# Minibinder edits against Sigma-70 region 2

The target is Sigma-70 region 2 from Hydrogenobacter hydrogenophilus.

Target sequence: MLSFSAIHRIATRVAIKYPEYIRDEIYSAAVEGIVIALRRYDPTKGASIETFALAYAKGYAQKEWERWKKPFLSLDYEYESKDGTFTLAELLGKEDPELASVEYSSLVEKLAKEENEKKLLELLQEGHGIKECAKALGKSRVWVWKKLKKIKKRSQVLI

Starting binder: SRESREVERIIDALREIQRALRDDERLDRQADRAIAALRHNSRRDRRVLDLVEELFDSVIRAAVADEEFARRFDRRYFKALREIFDALDDRFDD

This is the structural model for those sequences.
């Protein structure tokens, strides 16, 4: 019932509220939510299809954001370093800038296998979005996302 | 030649989406039409974007109608749809 153009508008509207570095993933989650909403939509129950789809888009977007913020990367998961353990929450949050920087550097050494990956993780620590990271590294946004997915997978297996 | 490489990237992305569509002859043919349009016209031709949007409309309708299709046509394909659309639409806005 909704065109792709309408779905794209709804998913974009939701996704723009989230940090740029995750926006592509949030968009995709929102579209998935809209598809499910359209499958469940009953026009005889009086709600507009757009309102119903938007509710699902928001719910799926927030669930995907919680995965990125929290952890399955396990922002609370303890990774081993030579001097103890620390979490990804410390890497992506700004709890104590000096302490976070030291622990982040240790995790970067374990997770990054080459200089571009090190620079990428450092740019994210500074709060840059995916587009800014791509530009700074001379790479595409797709390259950045592929690297982040590989780094995430590495954190689950090696650490 | 750089334009040619970018068009081939978009075609490769469309072919990857097409693999998920193979069991539906109508969608498979729509993907072929979109790919053919990209090969034979400027990608700035509005007709190319219209054919791609028509394909994407049909894919969404299939995903709504069929939960098994929707499980196979997951989030990575929705990302691919956006990436194709962004590649075509950014050029038209200039």
């Amino acid at each position: 019932m909704l065109s792709f153009s309408a779905i794209h508008r709804i998913a974009t509207r939701v996704a723009i509220k989230y940090p740029e570095y995750i926006r592509d993933e949030i968009y995709s989650a929102a579209v998935e939510g809209i598809v499910i909403a359209l499958r469940r939509y009953d026009p005889t129950k009086g709600a507009s299809i757009e309102t119903f789809a938007l509710a699902y888009a928001k719910g799926y977007a927030q669930k995907e954001w919680e995965r990125w913020k929290k952890p399955f990367l396990s922002l609370d998961y303890e990774y081993e370093s030579k001097d103890g353990t620390f979490t990804l929450a410390e890497l992506l949050g700004k709890e104590d800038p000096e302490l976070a920087s030291v622990e982040y550097s240790s995790l970067v050494e374990k997770l990054a296998k080459e200089e571009n990956e090190k620079k990428l993780l450092e740019l994210l620590q500074e709060g840059h979005g995916i587009k800014e990271c791509a530009k700074a590294l001379g790479k595409s946004r797709v390259w950045v996302w592929k690297k982040l997915k590989k780094i995430k997978k590495r954190s689950q297996v090696l650490i | 030649s750089r334009e040619s490489r970018e068009v081939e990237r978009i075609i490769d992305a469309l072919r990857e989406i097409q693999r998920a569509l193979r069991d539906d002859e109508r969608l498979d043919r729509q993907a072929d039409r979109a790919i053919a349009a990209l090969r034979h016209n400027s990608r700035r031709d509005r007709r190319v974007l219209d054919l791609v949007e028509e394909l994407f409309d049909s894919v969404i309708r299939a995903a709504v109608a069929d939960e098994e299709f929707a499980r196979r046509f997951d989030r990575r394909y929705f990302k691919a749809l956006r990436e194709i659309f962004d590649a075509l639409d950014d050029r038209f806005d200039d």

All structures and changes in binding described here are computed predictions, not measurements.

## D57→I / R82→H

The starting binder is the first reference. Its D57 rests against target S3 and hydrogen-bonds to the F4 backbone, while its R82 forms a salt bridge with target D24 and lies against Y27. With both replaced, predicted affinity decreases. I57 touches F4 but lacks the hydrogen bond, and H82 trades the salt bridge for a hydrogen bond to D24. Either edit could be responsible.

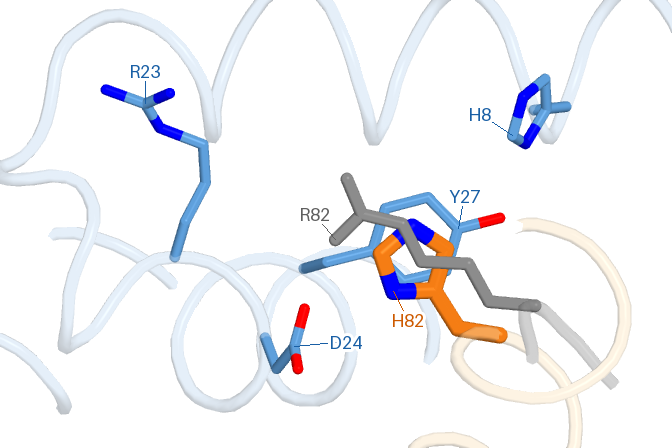
R82→H, with the old side chain gray, the new one orange, and target H8, R23, D24 and Y27 blue. Here and below, any dashes link polar atoms that lie close in one sampled model; the discussion ignores those that don't recur across predictions.

## F78→M

Binder F78 lies across S28, V31 and E32 on a target helix. Computed binding goes down with methionine, which keeps S28 and V31 but loses E32. Reduced coverage of this helix is a likely cause.

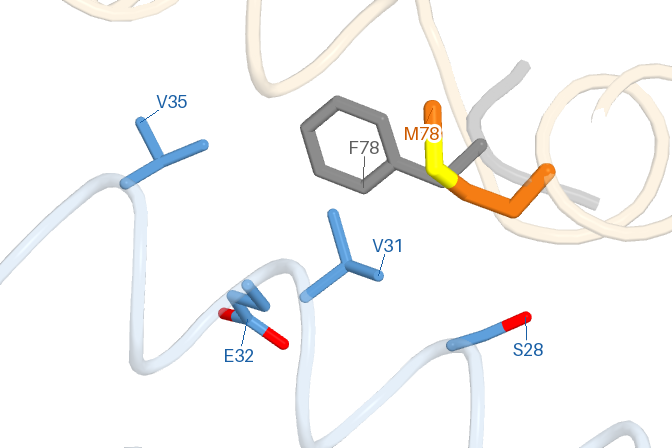
F78→M beside target S28, V31, E32 and V35.

## F78→L / R82→K

This variant changes both F78 and the binder arginine that meets target D24 and Y27. Predicted affinity decreases sharply. K82 preserves those contacts, but L78 misses E32, and binder L81 leaves target F4. The lost packing may matter, though neither edit is isolated.

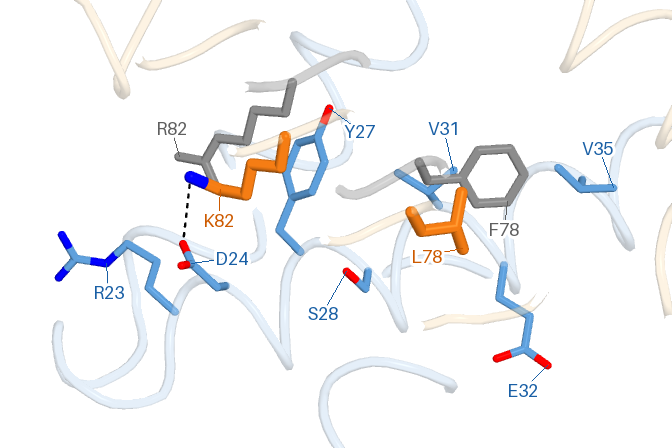
F78→L and R82→K with target D24, Y27, S28, V31 and E32.

## D57→L

Leucine replaces the binder aspartate beside target S3 and F4. The edit is expected to hurt badly. L57 only grazes the target, and binder F78 and L81 lose E32 and F4, respectively. Leucine's side chain cannot accept a hydrogen bond from the F4 backbone, an interaction that probably helps position the binder.

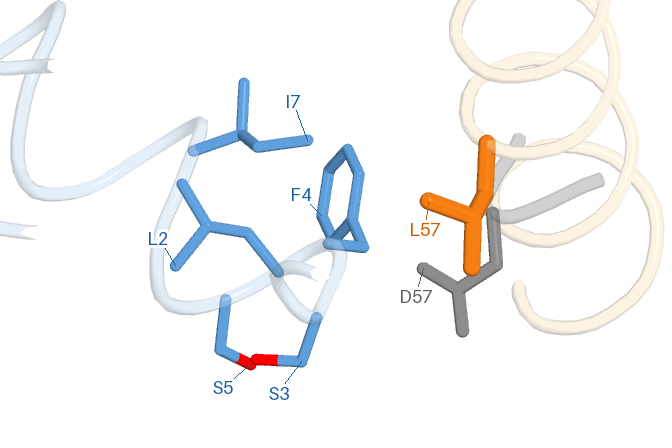
D57→L near target L2, S3, F4 and I7.

## E67→T / R82→I

Binder E67 and R82 form salt bridges with target R39 and D24, respectively. Replacing both is predicted to be very harmful. No reliable bound arrangement emerges, so blaming the removal of the charges is only an inference.

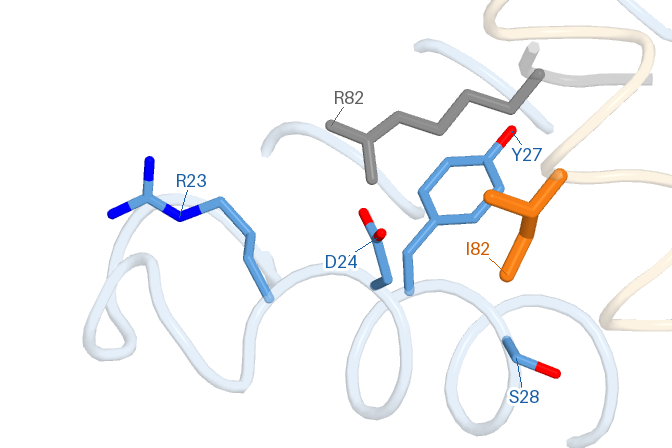
R82→I with target R23, D24, Y27 and S28.

## F85→V

The ring of binder F85 sits against target F4 and H8. With valine, predicted affinity decreases. V85 still reaches both, so the contacts alone do not explain the drop, although a smaller side chain plausibly buries less surface.

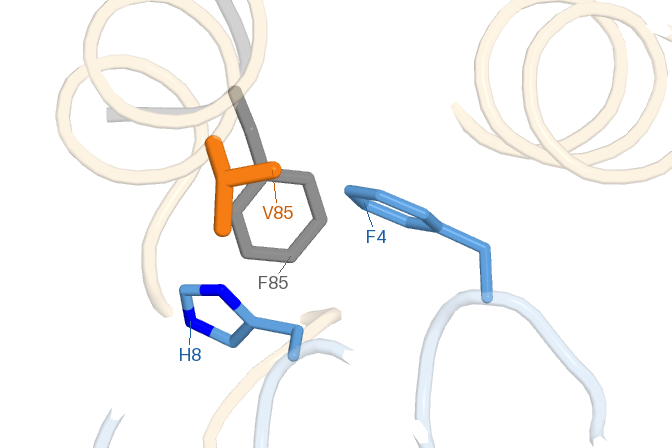
F85→V next to target F4 and H8.

## E67→D

This edit shortens binder E67, which both leans on target R39 and pairs with its charge. Computed binding goes down. D67 keeps the salt bridge without the packing, suggesting that glutamate's extra reach is useful.

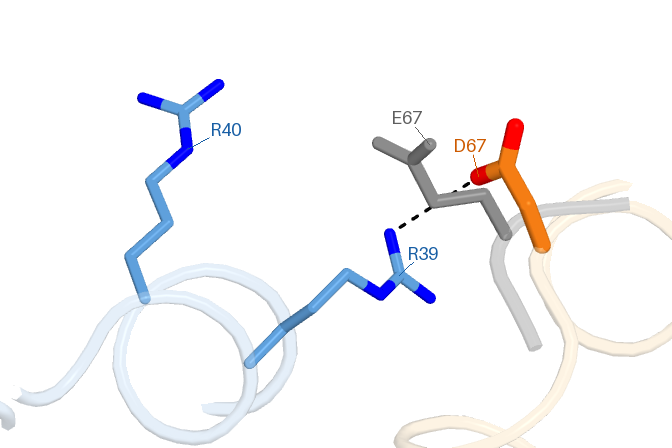
E67→D with target R39 and R40.

## D57→E / E83→K

Binder D57, at target S3 and F4, is lengthened, and binder E83, which has no steady target contact, reverses charge. Predicted affinity decreases greatly. E57 still touches S3 but loses the backbone hydrogen bond, hinting that charge alone is insufficient there. New salt bridges from binder K83 and K79 to target D24 and E25 do not rescue the variant.

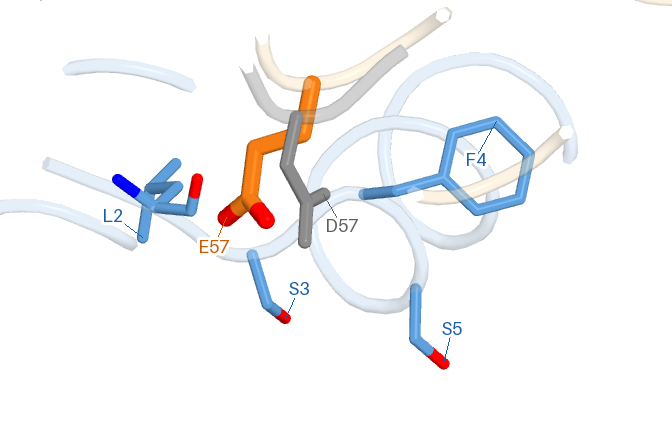
D57→E beside target L2, S3, F4 and S5.

## D57→H

Histidine takes the place of the aspartate that bonds to the target's F4 backbone. Computed binding goes down steeply. The binder's placement is uncertain, but the ring may be unable to reproduce the small carboxylate's hydrogen-bond geometry.

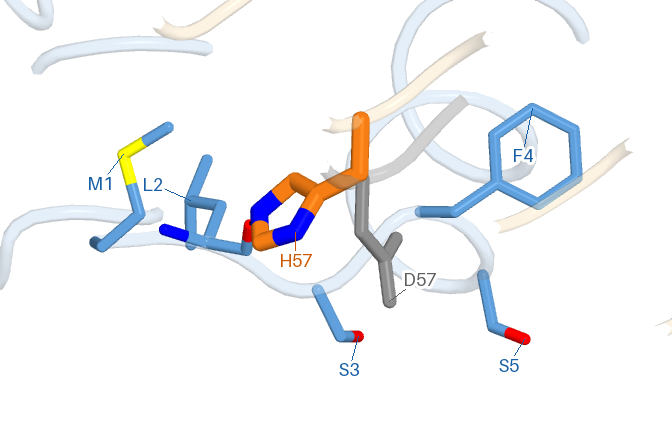
D57→H near target M1 through S5.

## A63→K

Binder A63 meets the target only through a backbone hydrogen bond to R39. With lysine, predicted affinity increases, and this variant becomes the reference. K63 retains that bond and adds packing against target V35, although binder E67 stops leaning on R39. Lysine's long hydrocarbon stem probably covers surface that alanine leaves open.

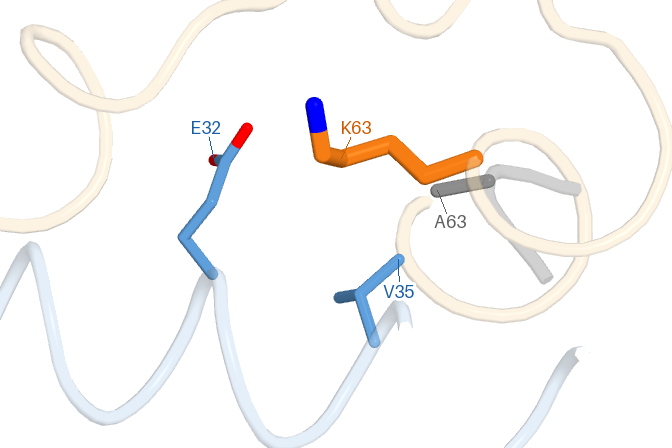
A63→K with target E32 and V35.

## R82→M

In the new reference, R82 still pairs with target D24 and lies against Y27. Methionine is predicted to be harmless but no real help, and is not kept. M82 gives up the salt bridge and contacts target H8 and Y27, so added packing may offset the lost charge pair.

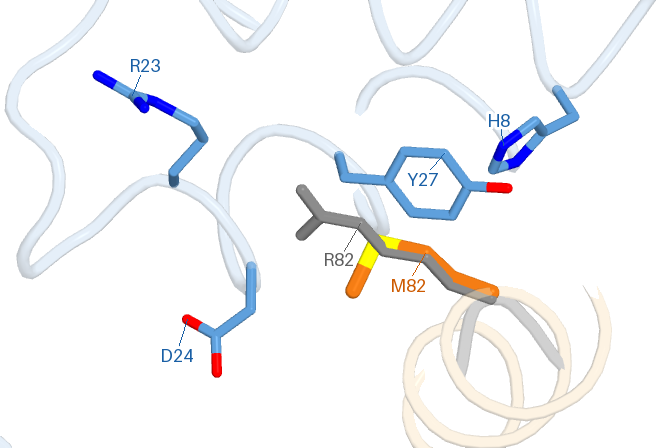
R82→M among target H8, R23, D24 and Y27.

## V64→A / R82→N

Binder V64 nestles against target L38 and R39, with a backbone hydrogen bond to R39, while R82 engages D24 and Y27. Shortening both is expected to hurt greatly. The complex is too uncertain for contacts to be read, though lost packing at both sites is plausible.

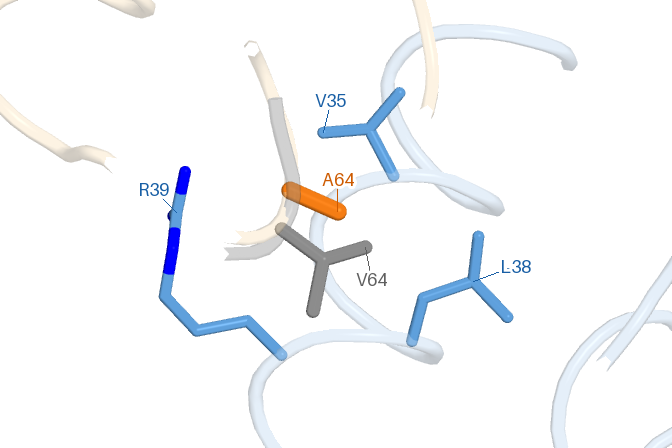
V64→A beside target V35, L38 and R39.

## I60→R

Binder I60 sits against the hydrophobic target residues F4 and I7. Arginine brings a large decrease in predicted affinity, with no dependable placement of the binder. A long, charged side chain probably fits this nonpolar patch poorly.

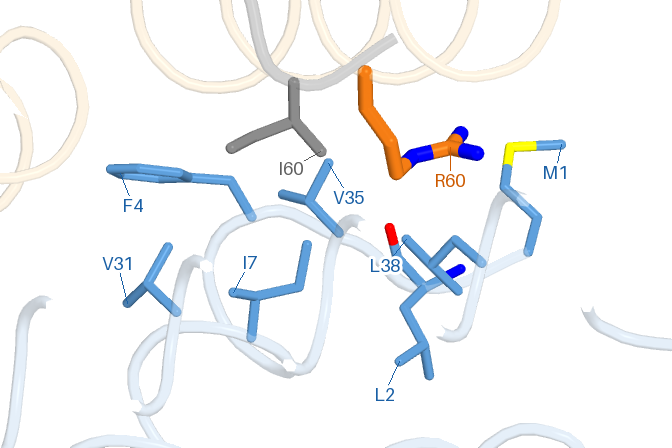
I60→R among target F4, I7, V31, V35 and L38.

## D28→M / K79→A

Binder D28 has no steady target contact, while binder K79 forms a salt bridge with target D24 in the reference. Computed binding is essentially unchanged, and neither edit is carried forward. M28 also lacks steady contact, A79 only brushes target S28, and binder R75 gains a backbone hydrogen bond to S28. The K79 salt bridge appears dispensable.

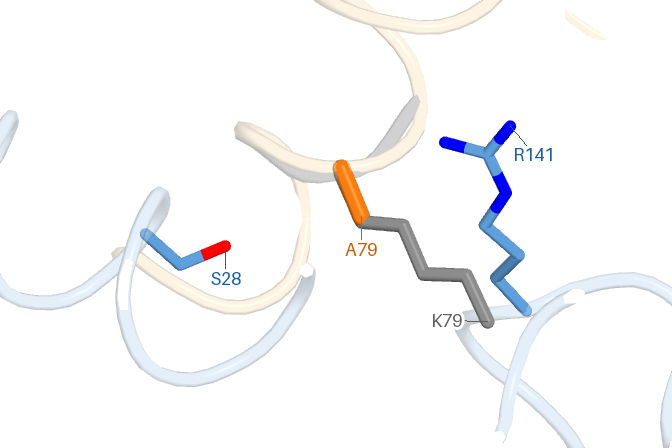
K79→A with target S28 and R141, the old binder overlaid on the new pose.

## E53→H / F78→L

Binder E53 only skims target S5, while F78 covers S28, V31 and E32. Together the edits are predicted to be helpful, and both join K63 in the reference. H53 makes no steady contact, and L78 holds V31 and E32. Binder K63 and E67 gain salt bridges to target E32 and R39, and binder R75 bonds to the E25 backbone, while K79 loses its bridge to D24.

Unlike in F78→L / R82→K, leucine here keeps contact with E32, so its effect may depend on the surrounding residues. The gain could reflect a small resettling of the interface, and neither edit can take sole credit.

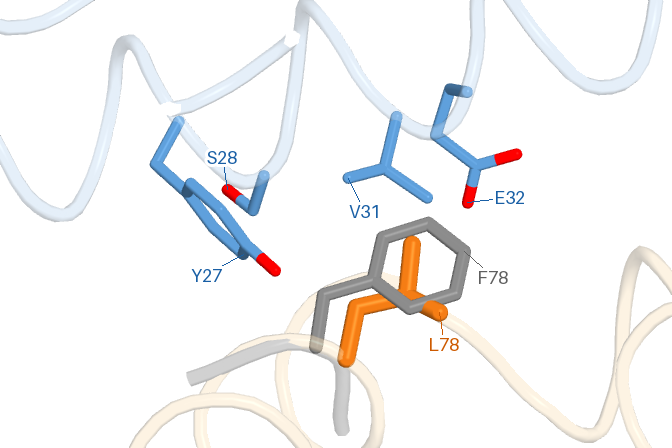
F78→L against target Y27, S28, V31 and E32.

## D57→R / E67→Q

This variant reverses the charge of binder D57, at target S3 and F4, and neutralizes binder E67, the partner of R39. Computed binding goes far down, and the reference stands. No trustworthy complex is obtained. Disruption of both polar anchors is a likely reason, but their effects cannot be separated.

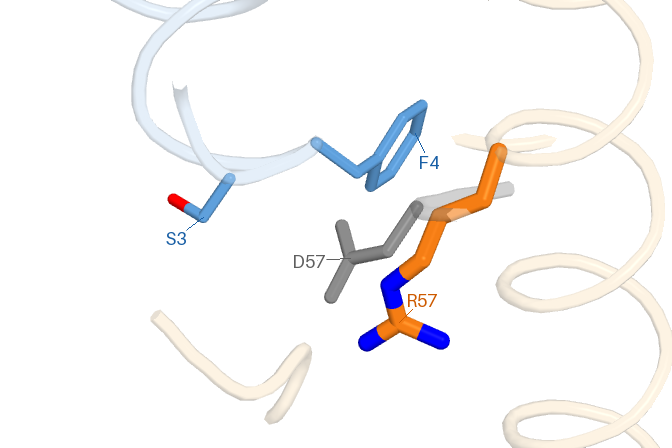
D57→R beside target S3 and F4.

## E53→H / A63→K / F78→L: what the target favors

The best design carries these three edits. Its predicted affinity is far above that of the starting binder, and its interface is modelled with confidence.

Final binder: SRESREVERIIDALREIQRALRDDERLDRQADRAIAALRHNSRRDRRVLDLVHELFDSVIRAKVADEEFARRFDRRYLKALREIFDALDDRFDD

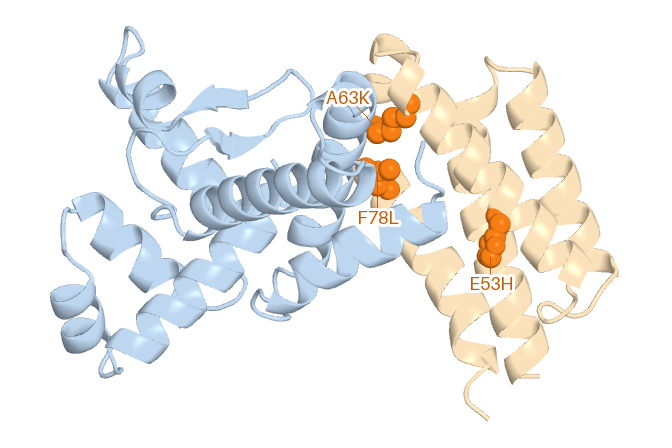
The final complex, with the target pale blue, the binder pale orange and side chains that differ from the start as orange spheres.

The predictions favor a hydrophobic cluster around target F4, built from binder F56, I60, L81 and F85, with a nonpolar residue at 60 and a large ring at 85. Beside it, they favor aspartate at 57 to bond with the F4 backbone. Every variant that replaces D57 has lower predicted affinity, even one that preserves its charge.

Along the target helix from D24 to R39, the favored binder residues are K63 against V35 and E32, V64 against L38 and R39, and glutamate at 67 to reach R39. Position 78 appears to need a hydrophobic side chain that touches both V31 and E32. Position 82 accepts arginine or methionine, both long enough to lie against Y27. Binder R75 pairs with target E25 and E64, but its importance is untested.

The predictions argue against charge at 60, smaller side chains at 67 or 85, and methionine at 78. They also caution against relying on salt bridges alone: those to target D24 can be lost without computed cost, and new ones do not save a variant that loses its hold on the F4 backbone.